The target was a bacterial MaoC-like domain-containing protein, and the binder was a minibinder of 63 residues. All structures and binding effects reported here were predicted, and none was measured.

Target sequence: MQAQLKPSSKHVDFDTIMKYAAVTNDYNPIHVDKEFAARSPMGGIIAHGTMSVALIWQALRNTLGLEALNRVHLEIRFVQPVRIDDDVTGGGELRAASSPPVYDVWVRNAKGQTVIAGTAMVKAEGKAV

Starting binder sequence: MKVKEIKAPFTVYDINDNKIEPEDLFSNPKDGVYEIRLSKDGDAFILYDKNDKPIKVIPFDLI

In silico complex, binder last:
Amino acid sequence: MQAQLKPSSKHVDFDTIMKYAAVTNDYNPIHVDKEFAARSPMGGIIAHGTMSVALIWQALRNTLGLEALNRVHLEIRFVQPVRIDDDVTGGGELRAASSPPVYDVWVRNAKGQTVIAGTAMVKAEGKAV
Amino acid sequence: MKVKEIKAPFTVYDINDNKIEPEDLFSNPKDGVYEIRLSKDGDAFILYDKNDKPIKVIPFDLI
């Protein structure tokens, strides 16, 4: 097993957020209304959380290949939001001596702050459970 | 054309360790999301209702 996941990154701007709102049909004002978001506890627009979840799947695919994704059990937690004009990177690291293999996975912003934290357990091919 | 999908179970929690169900993770309750899968190429979410019917495709990479 490769020790580090090959990362996947995305630049998140307001145009990207508006396109994602259209595709998901998720127009929650925290994502699309700058005035509303500025007055909210968030203090500004935040991206949809599933946009960041996709980066973890992309890192897993980049590293383990397409077939292995059927053997992944992903368990993750949102830690903090992604803001406009940020760069986010999904990655992970193989937990030493794990059996079955477990990656500690994350999404981090440009400041190195954690957006998502979790684990990806990878079942061995051909093993019955 | 038949599309082969990746069944990719994942569990999401908020900051307080409360599980977020699929219908809450994609915040349009009228869509009736019950299950989330990946596309056959592992490059999109495919949202399914409780009757195993696809409702929506969400590509990972938007233009």
């Amino acid at each position: 097993m490769q020790a580090q996941l090959k990362p996947s990154s995305k630049h998140v701007d307001f145009d990207t957020i508006m396109k994602y709102a259209a595709v998901t049909n998720d127009y929650n004002p925290i994502h699309v209304d700058k005035e509303f978001a500025a007055r909210s506890p968030m203090g500004g627009i935040i991206a949809h959380g599933t946009m960041s979840v996709a980066l973890i799947w992309q890192a897993l695919r980049n590293t383990l290949g397409l077939e292995a994704l059927n053997r992944v059990h992903l368990e993750i937690r949102f830690v903090q939001p992604v803001r406009i004009d940020d760069d986010v990177t999904g990655g992970g690291e193989l937990r030493a001596a794990s059996s079955p293999p477990v990656y500690d996975v994350w999404v981090r912003n440009a400041k190195g702050q954690t957006v998502i934290a979790g684990t990806a357990m990878v079942k061995a091919e051909g093993k019955a459970v | 054309m038949k599309v082969k999908e990746i069944k990719a179970p994942f569990t999401v929690y908020d900051i307080n360790d409360n599980k977020i169900e699929p219908e809450d993770l994609f915040s349009n309750p009228k869509d009736g999301v019950y299950e989330i899968r990946l596309s056959k190429d592992g490059d999109a979410f495919i949202l399914y209702d409780k009757n195993d019917k696809p409702i929506k495709v969400i590509p990972f990479d938007l233009i």

The site comprised an exposed strand, running through target Leu74, Ile76 and Phe78, and a neighbouring helical surface bearing Tyr20, Thr50, Ala54 and Trp57. The binder's first strand paired with the target strand through backbone hydrogen bonds, while its other strands and loops lay against the helices. Each design was made from, and compared with, the best so far, termed the reference. Substitutions always refer to the binder.

The first design was Leu25Phe + Phe45Met + Ile63Phe. Leu25 had touched target Thr50 and Phe78, Phe45 had covered Thr50, Val53, Ala54 and Trp57, and the Ile63 backbone had bonded to Lys19. With these substitutions in place, the binder was predicted to bind worse. Phe25 and Met45 reached only Thr50, although Phe63 spread over target Lys10, Thr16, Lys19 and Tyr20. The added contact at the tail apparently did not offset losses elsewhere.

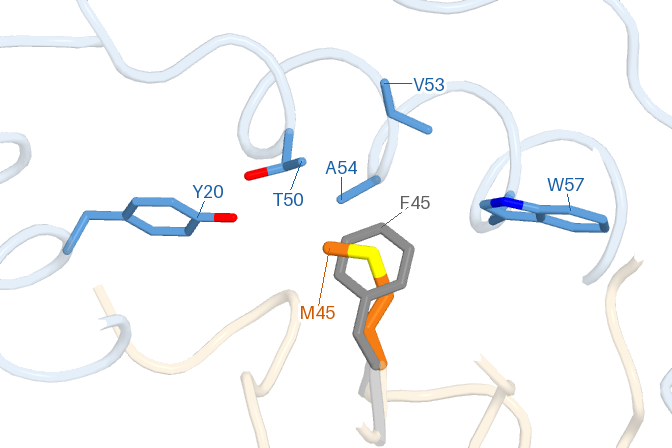
Phe45Met near target Thr50, Val53, Ala54 and Trp57, with the old side chain gray, the new one orange and target residues blue. Each close-up shows one of several predicted models, with close polar atoms joined by dashes; the discussion ignores those that don't recur across predictions.

Next came Lys7Pro + Phe60Asp. Lys7 had grazed target Asn70, while Phe60 had rested on Ala54, Trp57 and Gln58 and bonded to Lys10 through its backbone. Carrying this pair, the binder was expected to be far weaker than the reference. No reliable pose emerged. A carboxylate probably suited this largely nonpolar patch poorly, though proline could also have distorted the loop before the pairing strand.

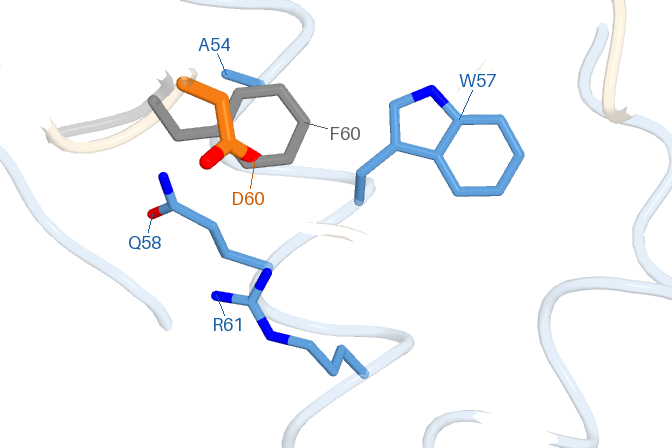
Phe60Asp beside target Ala54, Trp57, Gln58 and Arg61.

Tyr13Phe + Leu25Lys altered a tyrosine that lay on target Glu75 and Arg77, hydrogen-bonding to the former, and the leucine between Thr50 and Phe78. The predicted effect on binding was unfavorable. Phe13 kept the packing and strand pairing without the side-chain bond, Lys25 lost Thr50, and binder Ile20 left target Phe78. Placing a charge in this hydrophobic cluster was a plausible cause.

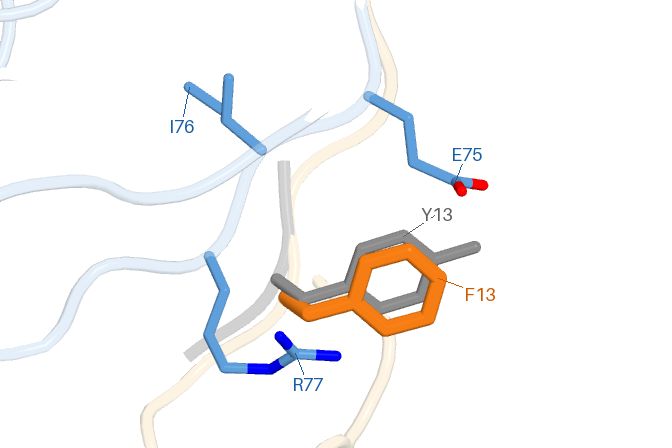
Tyr13Phe beside target Glu75, Ile76 and Arg77.

In Ile6Leu + Gly42Asn + Phe60Tyr, the original Ile6 had packed against target Leu66, Leu69 and Asn70, Gly42 had skirted Arg61, Leu66 and Leu69, and Phe60 had occupied the Trp57 patch. Under these substitutions, computed affinity fell sharply. Asn42 engaged Leu66 and Leu69, but Leu6 made no lasting contact. Tyr60 stayed on Ala54 and Trp57, its backbone now bonding to Gln58 instead of Lys10, and binder Asp41 lost its bond to target Arg61. Asn42 may have displaced residue 6.

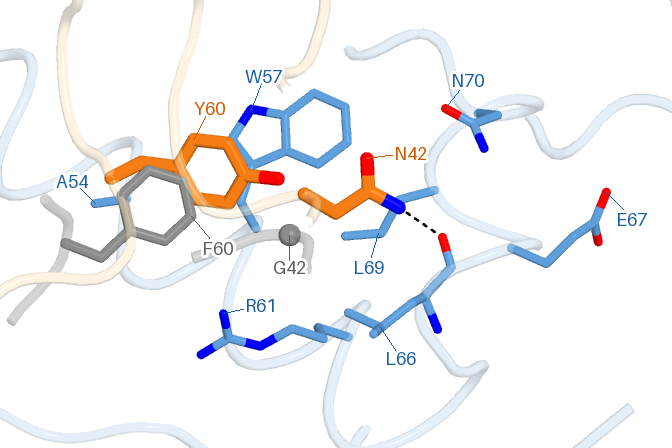
Phe60Tyr and Gly42Asn with target Ala54, Trp57, Arg61, Leu66 and Leu69.

Asp14Ser + Gly42Glu changed two peripheral residues, Asp14 near target Arg77 and Phe78, and Gly42 near Arg61, Leu66 and Leu69. So modified, the binder was predicted to bind less well. Ser14 remained marginal and Glu42 found no steady partner. Binder Asp43 gained a salt bridge to target Arg61, but Asp41 again lost its backbone bond there, suggesting that the loop's shape depended on glycine.

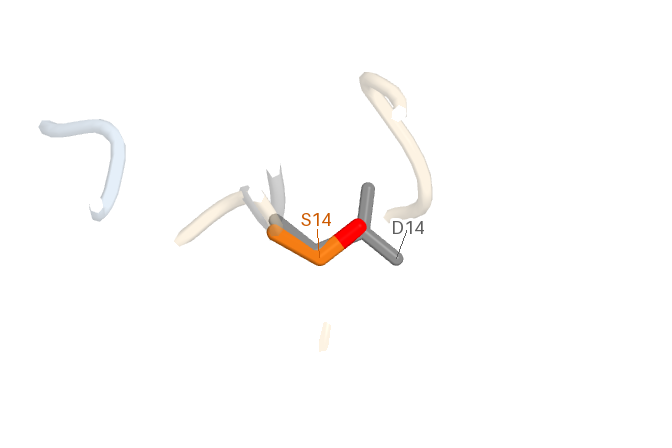
Asp14Ser, with no target residue near enough to be drawn.

Tyr13Ile + Lys40Arg + Ile63Gln replaced the tyrosine on target Glu75 and Arg77, a lysine brushing Leu66, and the terminal residue bonded to Lys19. The resulting binder was expected to be about as strong as the reference. Ile13 preserved the packing and strand pairing, and the other two behaved like their predecessors. Neither the ring nor the hydroxyl of Tyr13 appeared essential.

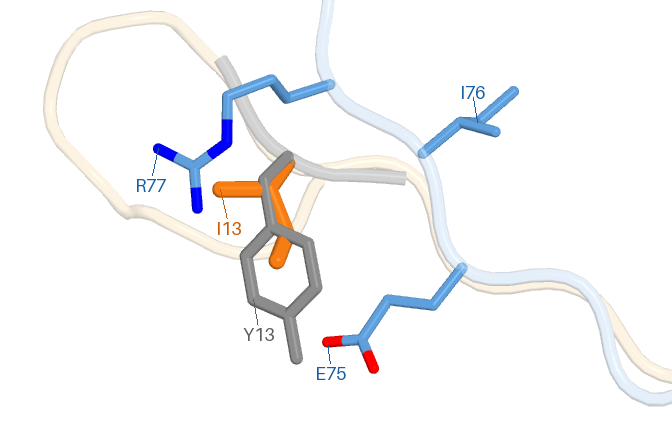
Tyr13Ile with target Glu75, Ile76 and Arg77.

Tyr13Lys + Asp14Trp involved adjacent residues, the first paired with the backbone of target Ile76 and Phe78, the second only just reaching Arg77 and Phe78. The modelled effect was strongly unfavorable, and the binder could not be placed with confidence. Lysine may have been repelled by target Arg77, or tryptophan may have crowded the end of the strand.

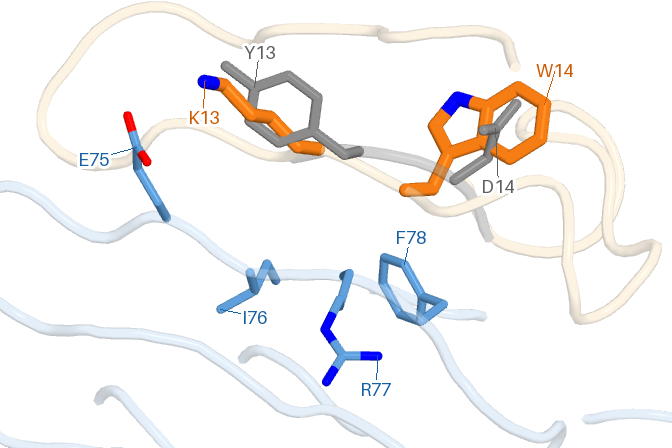
Tyr13Lys and Asp14Trp along target Glu75, Ile76, Arg77 and Phe78.

Tyr13Thr + Phe60Asn exchanged the aromatic rings lying on target Glu75 and Arg77 and on Ala54, Trp57 and Gln58. Predicted affinity dropped steeply, again without a dependable pose. Both replacements were small and polar, so lost nonpolar coverage was a likely explanation, though their shares could not be separated.

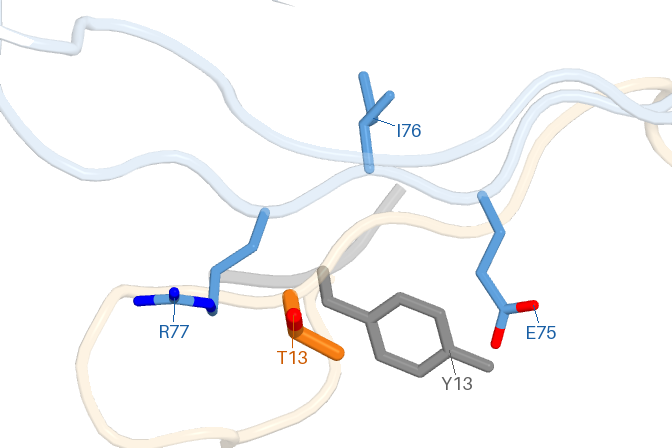
Tyr13Thr next to target Glu75, Ile76 and Arg77.

In Phe10Met + Ile15Phe, Phe10 had lain against target Trp57 and Leu74, while Ile15 had touched Val79 and formed a backbone bond with Phe78. With this pair in place, the binder was predicted to bind better, and it became the reference. Met10 additionally reached Val53. Phe15 gave up the backbone bond but packed against Met42, Phe78, Val79, Gln80 and Pro81. The ring probably helped by covering the loop beyond the target strand, although neither substitution was tested alone.

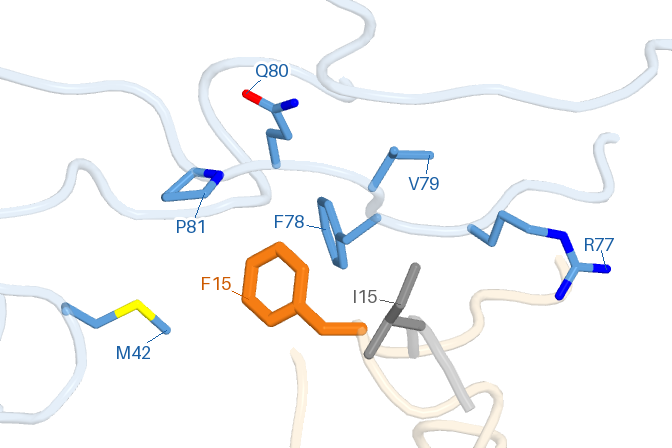
Ile15Phe among target Met42, Phe78, Val79, Gln80 and Pro81.

Asp14Gly + Ile46Val + Ile58Val shortened three residues. Asp14 had grazed target Phe78, Ile46 had no regular contact, and Ile58 had packed on Tyr20, Val23 and Thr24. The binder carrying them was expected to differ little from the reference, which was retained. Val58 kept all three partners, suggesting that a smaller branched side chain sufficed.

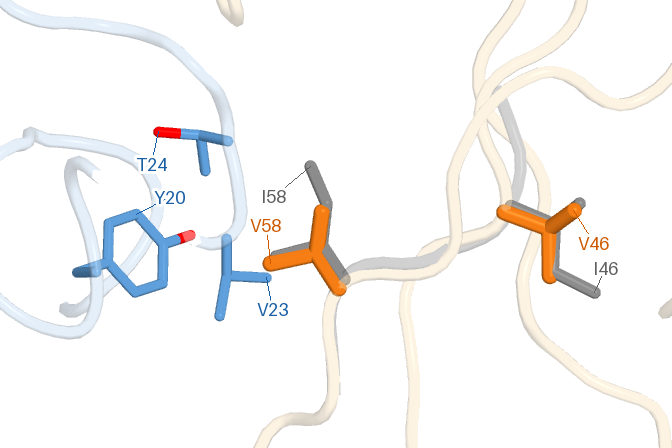
Ile58Val and Ile46Val, shown with target Tyr20, Val23 and Thr24.

Phe26Tyr + Phe60Met altered the rings on target Thr50 and on the Trp57 patch. The computed effect on binding was unfavorable. Tyr26 left Thr50 for Thr24 and Asp26, hydrogen-bonding to the Thr24 backbone. Met60 kept its packing partners but lost the backbone bond to Lys10. The new hydroxyl may have drawn residue 26 from a more useful position.

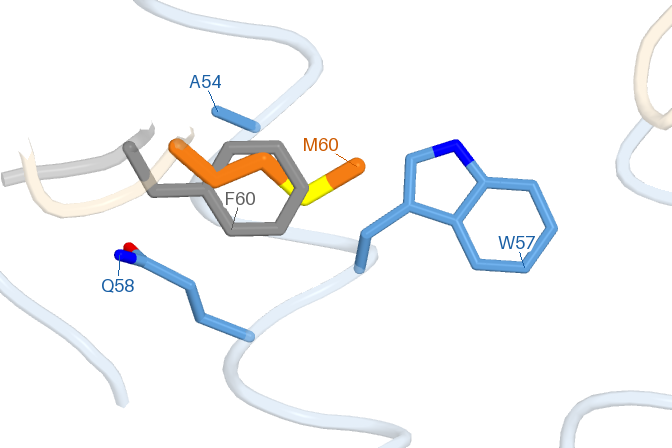
Phe60Met against target Ala54, Trp57 and Gln58.

Pro9Ser + Thr11Ile + Gly32Pro followed. Pro9 and Thr11 had paired with the target strand and contacted His73, with Thr11 also touching Glu75, whereas Gly32 had no stable contact. Under these substitutions, predicted affinity rose, and all three were carried forward. Ser9 hydrogen-bonded to His73 and added a backbone bond to Val72, while Ile11 packed on His73 and Glu75. Replacing proline frees a backbone amide and isoleucine favors strands, so better pairing was a reasonable inference.

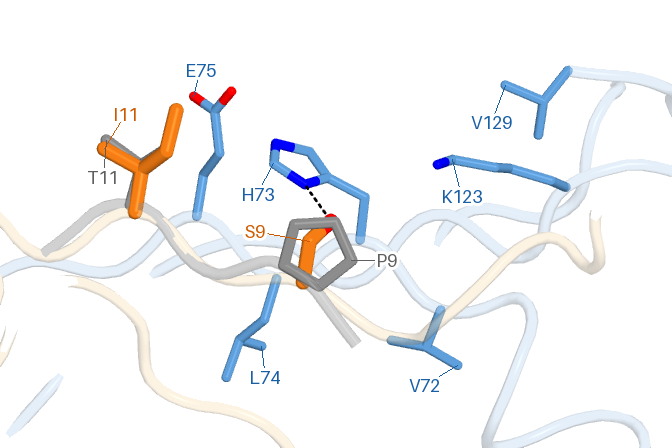
Thr11Ile and Pro9Ser along target Val72, His73, Leu74 and Glu75.

In Ala8Ile + Tyr48Phe, Ala8 had touched target Trp57 and Asn70, with a backbone bond to the latter, and Tyr48 had made no persistent contact. With both in place, the binder was predicted to bind better, and it became the reference. Ile8 retained only Trp57, Phe48 stayed off the interface, and binder Ser9 gained packing on target His73. Isoleucine may have filled the space beside Trp57 more fully, but the contacts alone did not explain the gain.

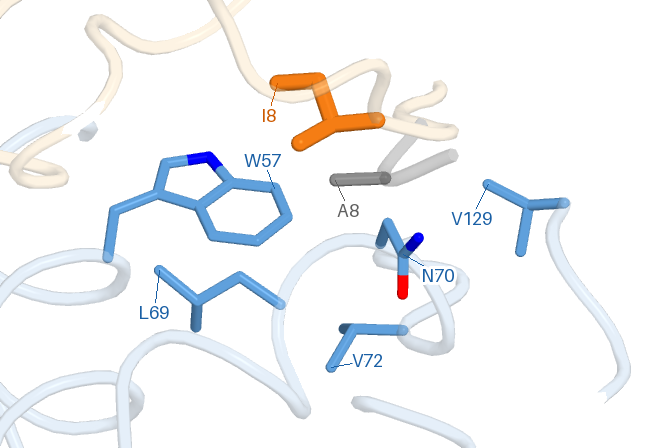
Ala8Ile near target Trp57, Leu69, Asn70 and Val72.

Lys7Met + Asp14Glu + Phe15Leu changed two marginal residues, Lys7 near target Asn70 and Asp14 near Arg77, along with the ring spanning Phe78 to Pro81. This binder was expected to be much weaker than the reference. No trustworthy pose was obtained. Leucine might have covered that loop less well, but either accompanying substitution could have been responsible.

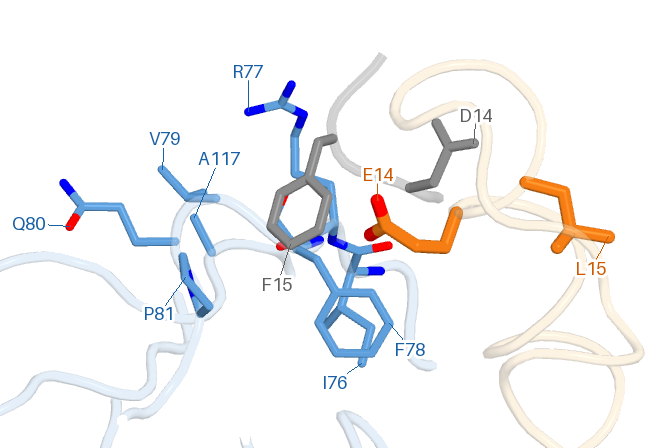
Phe15Leu and Asp14Glu overlaid on the reference pose, near target Arg77, Phe78, Val79, Gln80 and Pro81.

Met10Leu + Ile20Leu concerned the methionine on target Val53, Trp57 and Leu74 and the isoleucine on Phe78. The predicted effect was roughly neutral, and the reference stood. Leu10 shifted to Leu74 and Ile76, while Leu20 stayed on Phe78. Both positions seemed to accept alternative hydrophobic shapes.

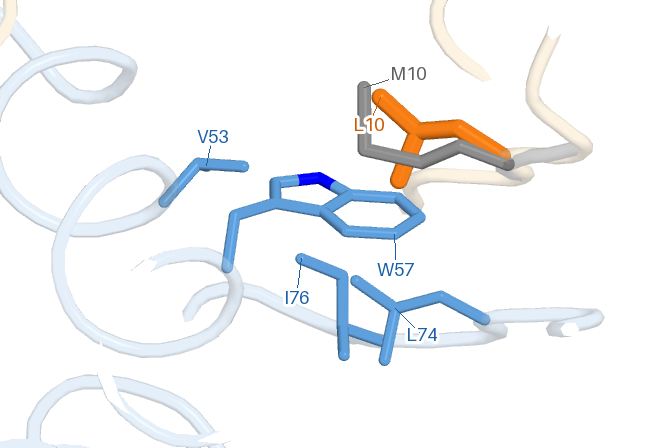
Met10Leu among target Val53, Trp57, Leu74 and Ile76.

Asp14Glu + Phe26Tyr revisited the aspartate bordering target Arg77 and Phe78 and the ring on Thr50. Modelled affinity went down markedly. Glu14 only brushed Phe78, Tyr26 again moved from Thr50 to Thr24, and binder Asp61 lost its salt bridge to target Lys10. Leaving Thr50 may have been costly, though these modest changes did not account for so large a decline.

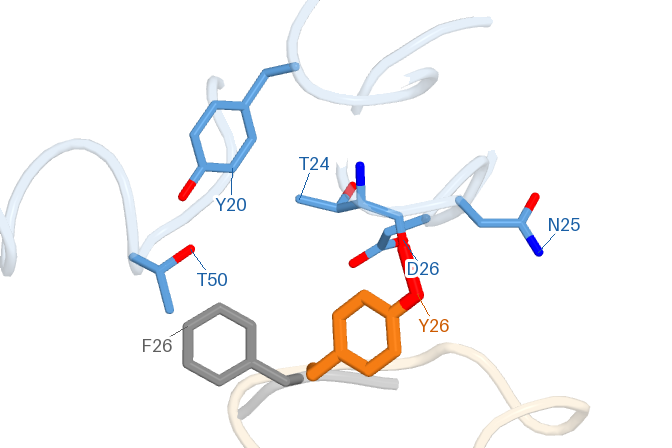
Phe26Tyr with target Tyr20, Thr24, Asn25, Asp26 and Thr50.

In Tyr13Phe + Phe60His + Leu62Phe, Tyr13 had bonded to target Glu75, Phe60 had occupied the Trp57 patch, and Leu62 had touched Lys19 and Tyr20. With these in place, the binder was predicted to bind about equally well, leaving the reference unchanged. Phe13 lost the side-chain bond. His60 lost Trp57 but kept Ala54, Gln58 and the backbone bond to Lys10, while Phe62 extended to Thr16 and Met51. That wider coverage may have compensated.

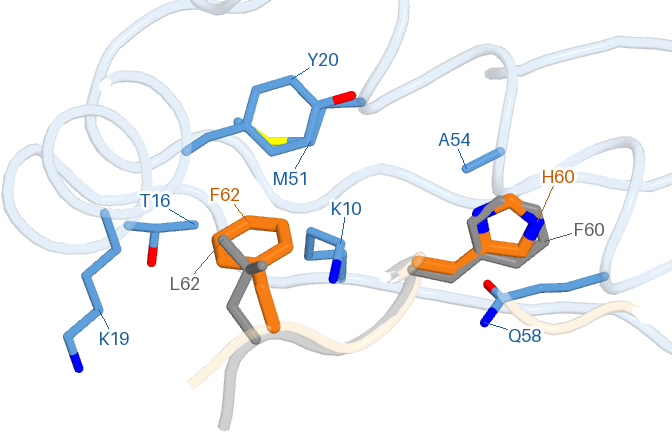
Leu62Phe and Phe60His with target Lys10, Thr16, Lys19, Tyr20, Met51, Ala54 and Gln58.

Phe45Asp + Val57Met replaced a ring packed on target Val53, Ala54 and Trp57 and a valine just reaching Val23. The binder carrying them was expected to be about as strong as the reference. Asp45 made no sustained contact and Met57 remained peripheral. Phe45 therefore seemed dispensable in this background, which cautioned against blaming Phe45Met for the first design's decline.

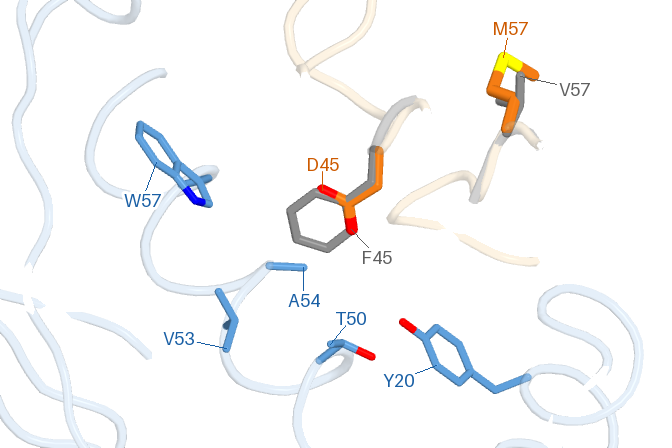
Phe45Asp and Val57Met, shown with target Tyr20, Thr50, Val53, Ala54 and Trp57.

The best design overall combined Ala8Ile + Pro9Ser + Phe10Met + Thr11Ile + Ile15Phe + Gly32Pro + Tyr48Phe. It had a confidently modelled interface and was predicted to bind far better than the starting design.

Final binder sequence: MKVKEIKISMIVYDFNDNKIEPEDLFSNPKDPVYEIRLSKDGDAFILFDKNDKPIKVIPFDLI

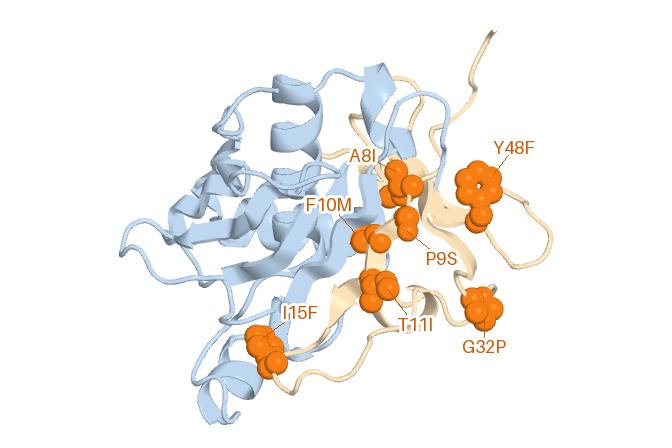
The final complex, with the target pale blue, the binder pale orange and side chains differing from the start as orange spheres.

Taken together, the predictions favored a binder whose residues 9 to 13 paired with target Leu74 to Phe78, with serine at 9 bonding to His73 and isoleucine at 11 lying across His73 and Glu75. They favored hydrophobic side chains at binder positions 8 and 10 near target Trp57 and Leu74, and phenylalanine at 15 over Phe78 to Pro81. Position 13 accepted tyrosine, phenylalanine or isoleucine, and position 58 isoleucine or valine. Binder Ile6, Leu25, Phe26 and Gly42 were best retained, as was Phe60 on the Trp57 patch, where only histidine, in a design also carrying Phe62, was tolerated.

The predictions disfavored designs with lysine or threonine at 13, glutamate or tryptophan at 14, tyrosine at 26, replacements of Lys7, or aspartate, asparagine, tyrosine or methionine at 60. Because substitutions were always made in groups, these preferences remained inferences. Overall, the modelled site rewarded a well-paired strand flanked by fitting nonpolar side chains more consistently than added polar contacts at its rim.